# Side-chain swaps in a nanobody against a GNAT acetyltransferase

An arginine sits beside a glutamate on a helix of the target, a GNAT family N-acetyltransferase from Roseobacteraceae. Its long, positively charged side chain can both donate hydrogen bonds and lie against nonpolar groups. The site around it includes acidic, aromatic and aliphatic residues. The binder was a nanobody, and all structures and binding effects described here were computed, not measured.

Target sequence: MKLRPLTHKDARACYALFHRTVHGGTGAFYDAAQRAAWAPALPHASDAALETWAERLTAGFSVCATRWGRIRGFFTMGHDGHIDFAYVALEEMGKGTAGRLYEACEAEARRLGLSHMETEASHLARRFFERRGWTVVARQTVIRDSVGIENFRMEKHLKRP

Starting nanobody: QVQLQESGGGLVQAGGSLRLSCAASGHTYSILRVGWFRQAPGKEREFVGAIFWSRGSTSYADSVKDRFTISRDNAKNTVYLEMNNLKPEDTAVYYCAAQNLRPWGNPLNPKWEYWGQGTQVTVSS

Numbering runs sequentially along each chain and follows no antibody scheme. At each step, a script made two swaps in the baseline, the best design so far. Swapped residues always belong to the binder, and the residues they touch belong to the target.

## 1. Arg55Val + Arg102Asn

Arg55, in CDR2, hydrogen-bonded to the target's His8 and Glu55. Arg102, in CDR3, formed salt bridges with Asp80 and Asp84 and rested against His82.

Predicted affinity fell sharply, and the complex could not be modelled reliably. Both replacements were short and uncharged, so lost reach and charge pairing were plausible causes.

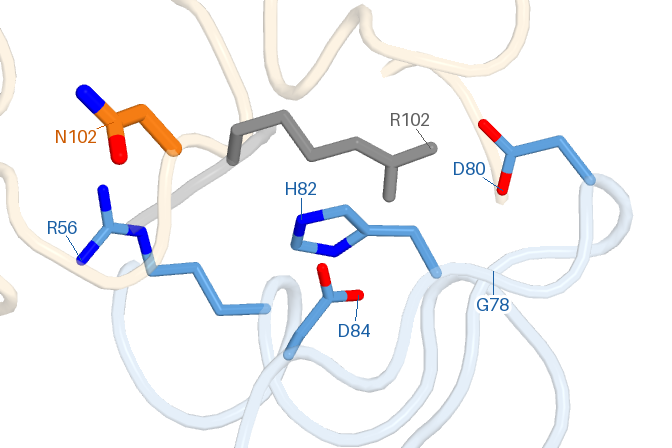
Arg102Asn near target Asp80, His82 and Asp84, with the old side chain gray, the new one orange and target residues blue. Each close-up shows one of several predicted models, with close polar atoms joined by dashes; only those that persist from model to model count as bonds in the text.

## 2. Arg102Thr + Gly105Pro

Arg102 paired with the target's two aspartates, while the backbone of Gly105 hydrogen-bonded to Arg144.

This variant was expected to be a much weaker binder, and its placement was uncertain. Threonine could not supply the salt bridges, and proline may also have distorted the loop.

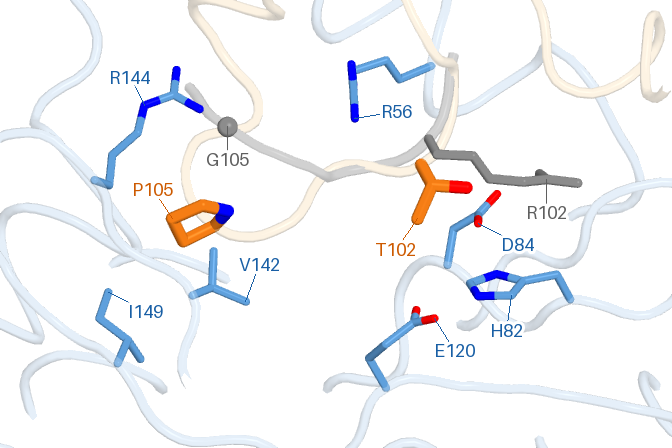
Arg102Thr + Gly105Pro with target Arg56, His82, Asp84 and Arg144.

## 3. Leu101Lys + Leu108Phe

Leu101 lay against the target's Arg56 and Ala59, with a backbone hydrogen bond to Arg56. Leu108 occupied a hydrophobic patch formed by Tyr15, Leu42 and Ala49.

Predicted affinity decreased. Phe108 covered that patch and extended to Pro40, Ala41 and Pro43, but Lys101 only grazed Arg56, Gly78 and Asp84. Placing a positive charge beside the target's arginine may have cost more than the ring could add.

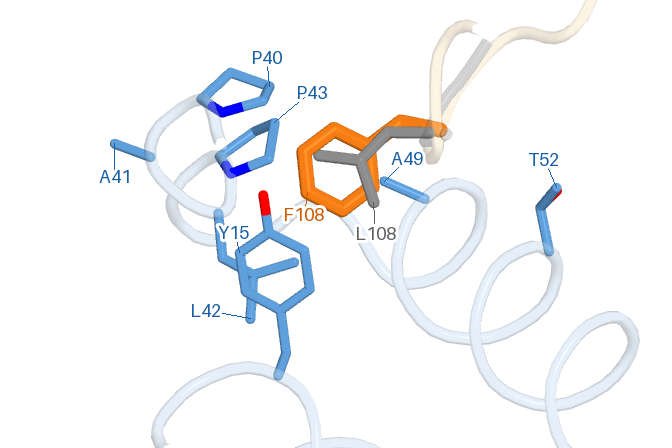
Leu108Phe among target Tyr15, Pro40, Leu42, Pro43 and Ala49.

## 4. Asn106Ser + Asn109Asp

Asn106, in CDR3, brushed the target's Pro40, Arg56 and Asp145. Asn109 had no lasting partner.

The pair came out ahead in the prediction and became the baseline. Ser106 settled against Arg144, and the binder's Ser54 gained contact with target Ala59, while Asp109 remained unengaged. The smaller serine may have fitted better, although the gain belonged to both swaps together.

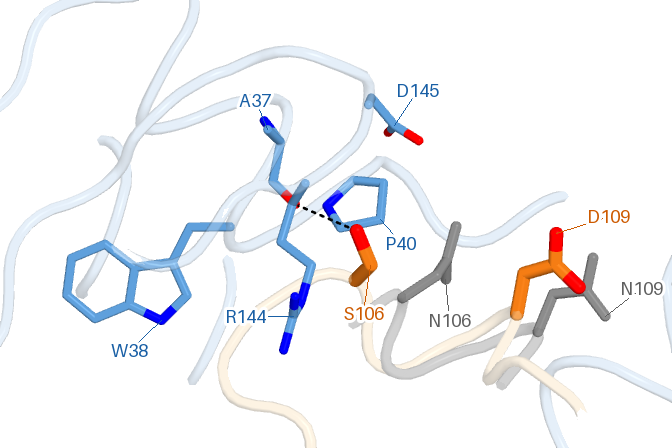
Asn106Ser + Asn109Asp with target Trp38, Pro40, Arg144 and Asp145.

## 5. Phe52His + Trp104Asn

Phe52, in CDR2, covered the target's Glu51, Thr52 and Glu55. Trp104 now nestled among Trp38, Ser122, Val142, Ile149 and Asn151, hydrogen-bonding to the backbone of Glu120 and, through its own backbone, to Arg144.

The result was expected to be a weaker binder. His52 gained a hydrogen bond to Glu55, but Asn104 kept only the backbone bond to Arg144. Emptying the pocket that had held the large indole ring probably outweighed the new polar contact.

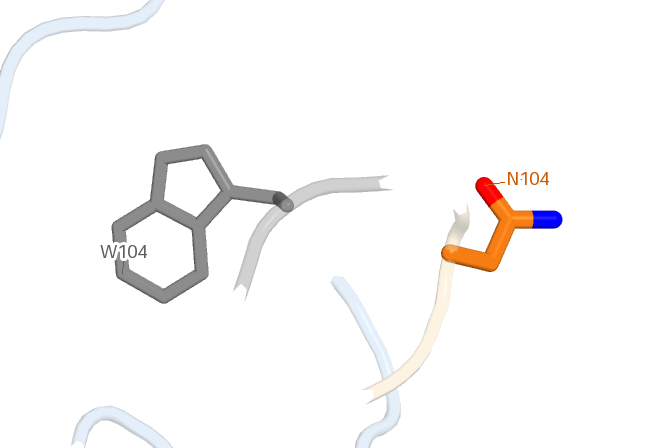
Trp104Asn, with the old binder laid onto the new pose and no target residue near enough to draw.

## 6. Leu32Phe + Leu108Gly

Leu32, in CDR1, leaned on the target's Glu55 and Arg56. Leu108 touched Tyr15, Pro40, Leu42 and Ala49.

Predicted affinity dropped steeply, leaving no trustworthy model of the complex. Glycine offered nothing to cover the hydrophobic patch, and phenylalanine may have crowded the helix.

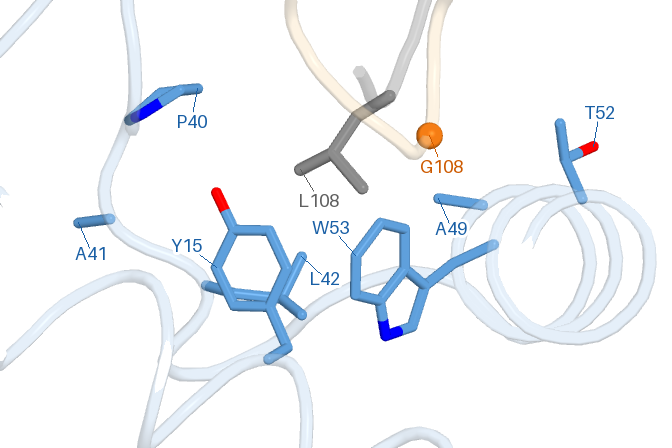
Leu108Gly near target Tyr15, Pro40, Leu42 and Ala49.

## 7. Arg102Val + Ser106Gly

Arg102 held its salt bridges to the target's Asp80 and Asp84, and Ser106 lay against Arg144.

The swaps were predicted to be very harmful, with no dependable binding arrangement. Three different uncharged replacements for Arg102 had now accompanied large losses. That pointed to the salt bridges, though each time a second swap could have contributed.

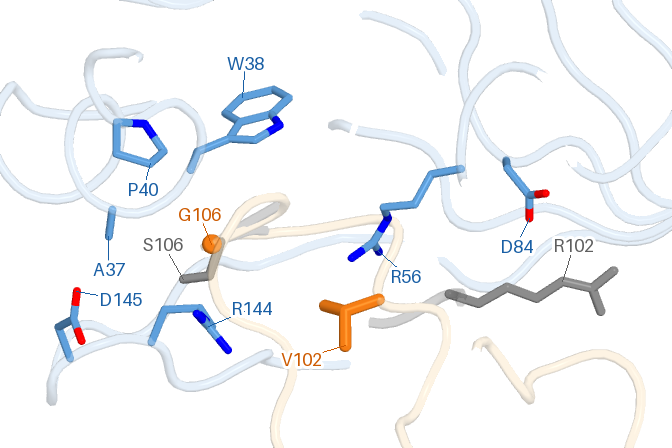
Arg102Val + Ser106Gly with target Trp38, Arg56, Asp84 and Arg144.

## 8. Gly105Val + Leu108Tyr

Gly105 made its backbone bond to the target's Arg144, and Leu108 sat on the patch around Tyr15.

Predicted affinity was essentially unchanged, and the baseline stayed. Tyr108 spread over the patch and hydrogen-bonded to the backbone of Ala41, whereas Val105 merely skimmed Arg56 and Arg144. Gains and losses may have cancelled. The patch apparently had room for a ring, as step 3 had also suggested.

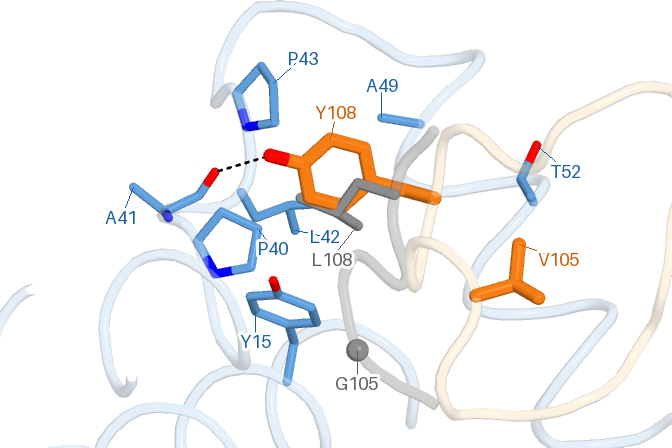
Leu108Tyr + Gly105Val with target Tyr15, Ala41, Leu42 and Ala49.

## 9. Phe52Arg + Trp104His

Phe52 lay over the target's Glu51, Thr52 and Glu55, and Trp104 filled the pocket lined by Trp38, Val142 and Ile149.

The variant finished far behind in the prediction and could not be placed with confidence. Histidine is aromatic but smaller and more polar than tryptophan, so it may have filled the pocket poorly. As in step 5, the accompanying swap at position 52 clouded the cause.

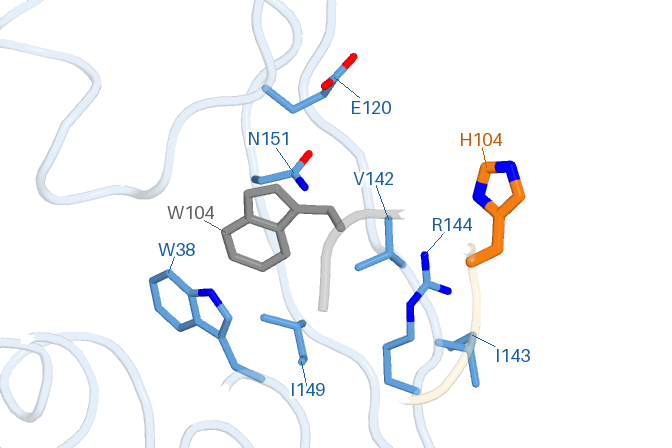
Trp104His, laid onto the earlier design's pose, near target Trp38, Glu120, Val142 and Ile149.

## 10. Tyr29Lys + Leu32Pro

In CDR1, Tyr29 rested on the target's His79 and Asp80, and Leu32 on Glu55 and Arg56.

Predicted affinity fell. Lys29 found no stable partner despite the nearby aspartate, and Pro32 only just reached Glu55. The binder's Leu101 also lost its backbone bond to target Arg56. The original side chains had probably supplied a close fit that neither replacement matched.

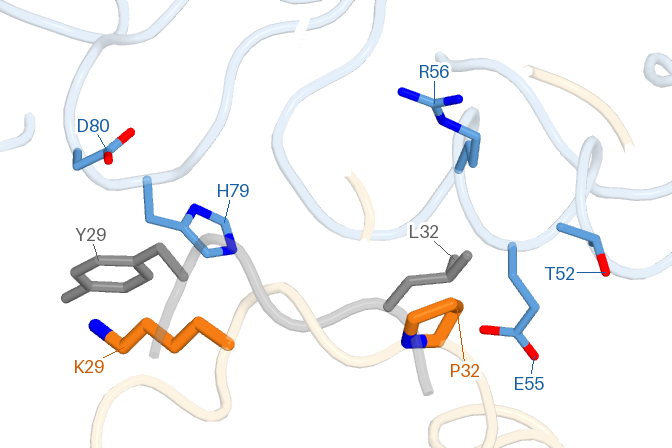
Leu32Pro + Tyr29Lys with target Glu55, Arg56, His79 and Asp80.

## 11. Phe52Lys + Ser54Tyr

Phe52 covered the acidic face of the target helix. Ser54 touched Ala59 and made a backbone hydrogen bond to Glu55.

The swaps were predicted to be harmless but no improvement, so they were not kept. Lys52 formed salt bridges with Glu51 and Glu55, and the binder's Arg33 also paired with Glu55. However, Tyr54 was left without a partner, and the binder's Arg55 and Ser57 lost bonds to the helix. One set of polar contacts seemed to have replaced another.

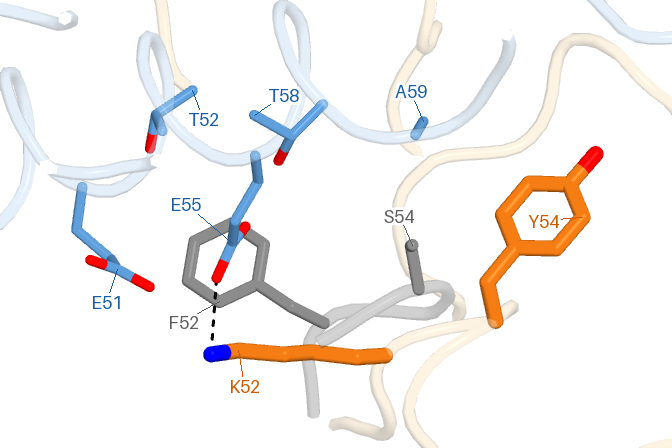
Phe52Lys + Ser54Tyr with target Glu51, Thr52, Glu55 and Ala59.

## 12. Phe52Ile + Glu113Asp

Phe52 still touched the target's Glu51, Thr52 and Glu55. Glu113, in CDR3, had no persistent contact.

Predicted affinity rose, and this became the baseline. Neither new side chain held on to the target, so their own contacts did not explain the gain. Elsewhere, the backbones of binder Asn100 and Asp109 bonded to target Arg56, and binder Leu108 reached Trp53, while CDR2 gave up some contacts. CDR3 may have seated better as a result.

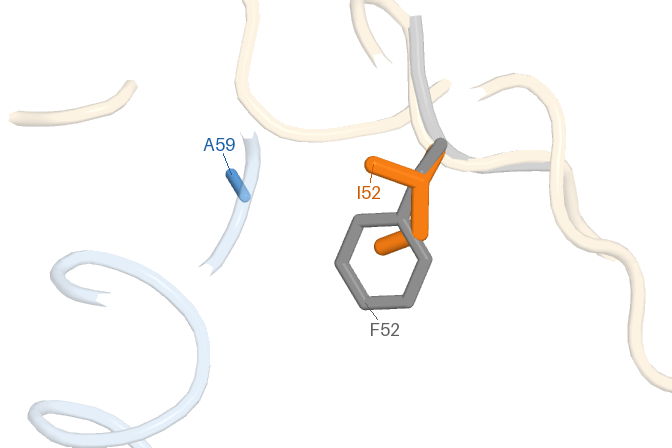
Phe52Ile near target Ala59, with the old binder laid onto the new pose.

## 13. Leu32Gln + Ser54Tyr

Leu32 lay against the target's Glu55 and Arg56, while Ser54 now only brushed Ala59.

A much weaker binder was expected, and the model of the complex was unreliable. Tyr54 had been tolerated in step 11, albeit with different neighbours, so suspicion fell on Gln32. A polar amide may suit the nonpolar stems of those target side chains less well than leucine.

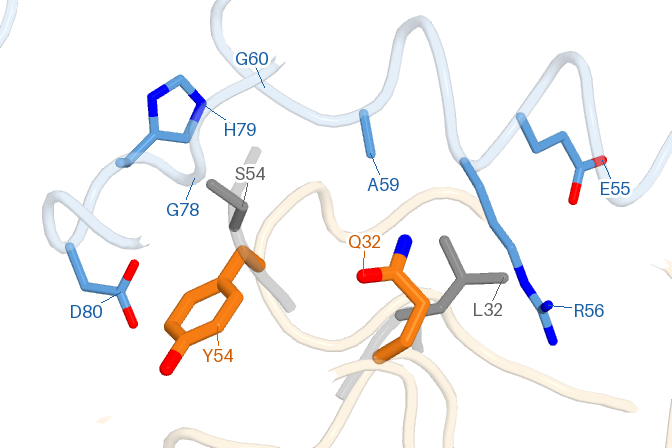
Leu32Gln + Ser54Tyr with target Glu55, Arg56 and Ala59.

## 14. Ser106Glu + Pro107Glu

Ser106 lightly touched the target's Ala37, Trp38, Pro40 and Arg144. Pro107 sat among Tyr15, Phe18, Trp53 and Phe85, with its backbone bonded to Arg56.

Predicted affinity decreased greatly, and no credible docked structure emerged. A glutamate in that aromatic pocket would be costly to bury, and removing proline may have loosened the loop. The effect of Glu106 could not be separated.

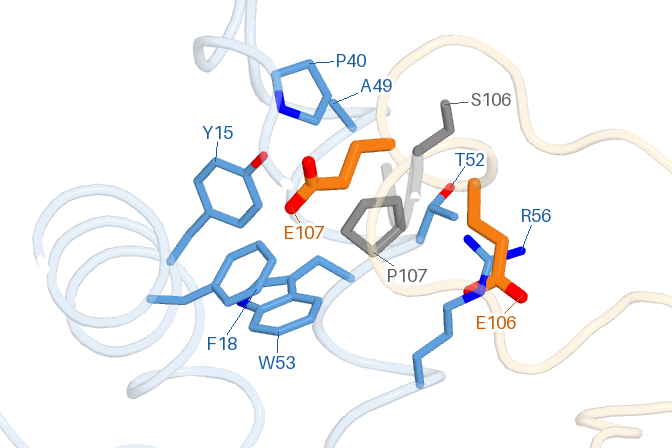
Pro107Glu + Ser106Glu, laid onto the earlier design's pose, near target Tyr15, Phe18, Trp53 and Arg56.

## 15. His27Arg + Leu101Tyr

His27, in CDR1, had no regular contact with the target. Leu101 rested against Arg56.

The pair was predicted to be strongly harmful, and the binder's position became uncertain. Because His27 had offered no contact to lose, crowding by tyrosine beside Arg56 seemed the likelier cause.

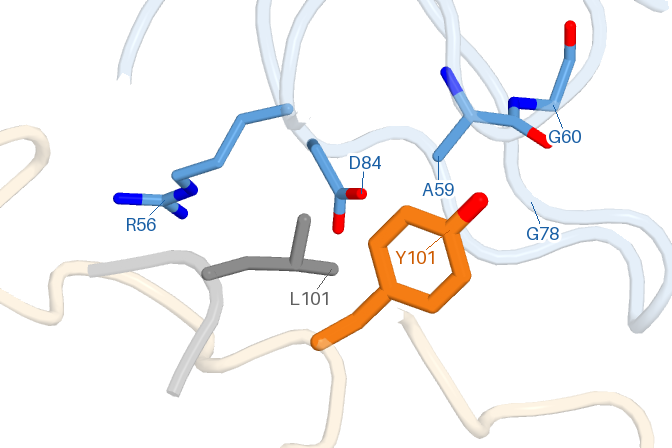
Leu101Tyr near target Arg56, Ala59, Gly78 and Asp84.

## 16. Leu101Ala + Lys111Asn

Leu101 again lay against the target's Arg56, and Lys111, in CDR3, had no stable partner.

Predicted affinity increased, making this the baseline. Ala101 just grazed Arg56 and Phe85, Asn111 stayed unengaged, and the binder's Ser106 regained closer contact with target Arg144. A small residue at position 101 may have eased the loop's fit, consistent with the lysine and tyrosine results, though Asn111 may also have helped.

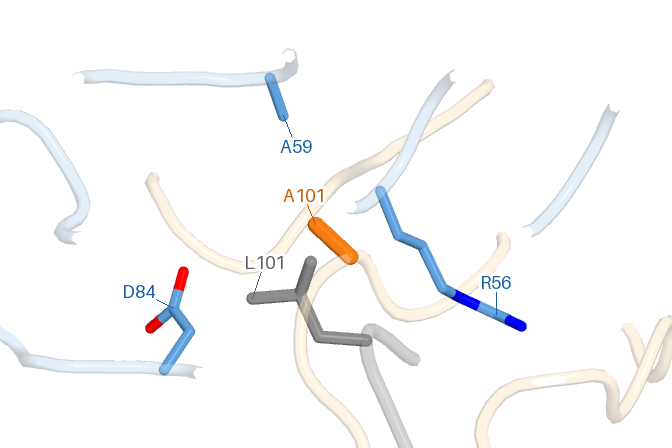
Leu101Ala near target Arg56, Ala59 and Asp84.

## 17. Tyr29Thr + Ala101Tyr

Tyr29 lay on the target's His79 and Asp80, and Ala101 was in slight contact with Arg56 and Phe85.

The variant came out far behind in the prediction and was dropped. The binder moved: Tyr101 now met Glu120, Gln140 and Arg153, Thr29 had no lasting partner, and binder Leu32 left the helix for target His82. As in step 15, tyrosine may have been too bulky for the original arrangement.

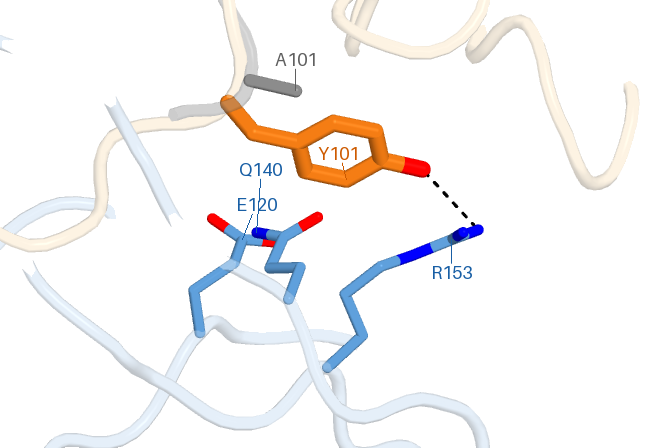
Ala101Tyr with target Glu120, Gln140 and Arg153, the old binder laid onto the new pose.

## The resulting design

The best design came from step 16 and carried Phe52Ile + Leu101Ala + Asn106Ser + Asn109Asp + Lys111Asn + Glu113Asp. Its interface was modelled with confidence, and it was expected to be a much stronger binder than the starting nanobody.

Final sequence: QVQLQESGGGLVQAGGSLRLSCAASGHTYSILRVGWFRQAPGKEREFVGAIIWSRGSTSYADSVKDRFTISRDNAKNTVYLEMNNLKPEDTAVYYCAAQNARPWGSPLDPNWDYWGQGTQVTVSS

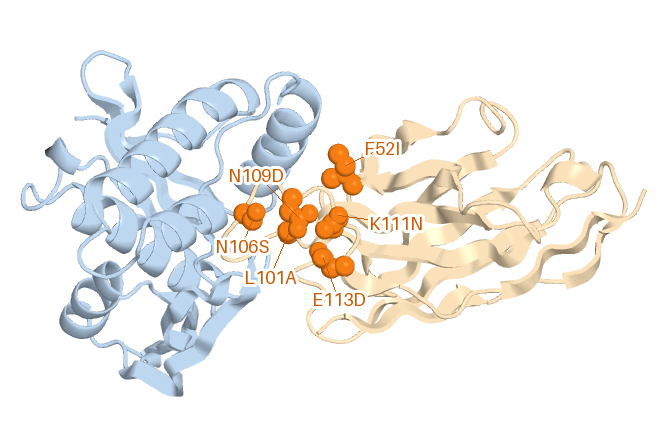
The final complex, with the target pale blue, the binder pale orange and side chains that differ from the start as orange spheres.

## What this target wants from a binder

The predictions favored an interface carried by CDR3, although paired swaps left individual contributions uncertain. Binder position 102 called for a long, positive arginine against target Asp80 and Asp84. Position 104 suited tryptophan in the pocket by Trp38, Val142 and Ile149, position 107 suited proline in the aromatic pocket, and position 108 suited a substantial hydrophobic side chain over Tyr15 and Leu42.

Target Arg56 was held largely by the binder's backbone, at Asn100, Pro107 and Asp109. Nearby, the predictions favored alanine at binder position 101 and serine at 106, which made a backbone bond with target Trp38. Outside CDR3, they favored keeping binder Tyr29 and Leu32. Binder Arg33 and Arg55 finished paired with target Glu51 and Glu55, respectively, while binder position 52 accepted isoleucine or lysine.

The changes to avoid, by these predictions, were removing the charge at 102, shrinking 104 or 108, putting an acid at 107, adding bulk at 101 and replacing Leu32.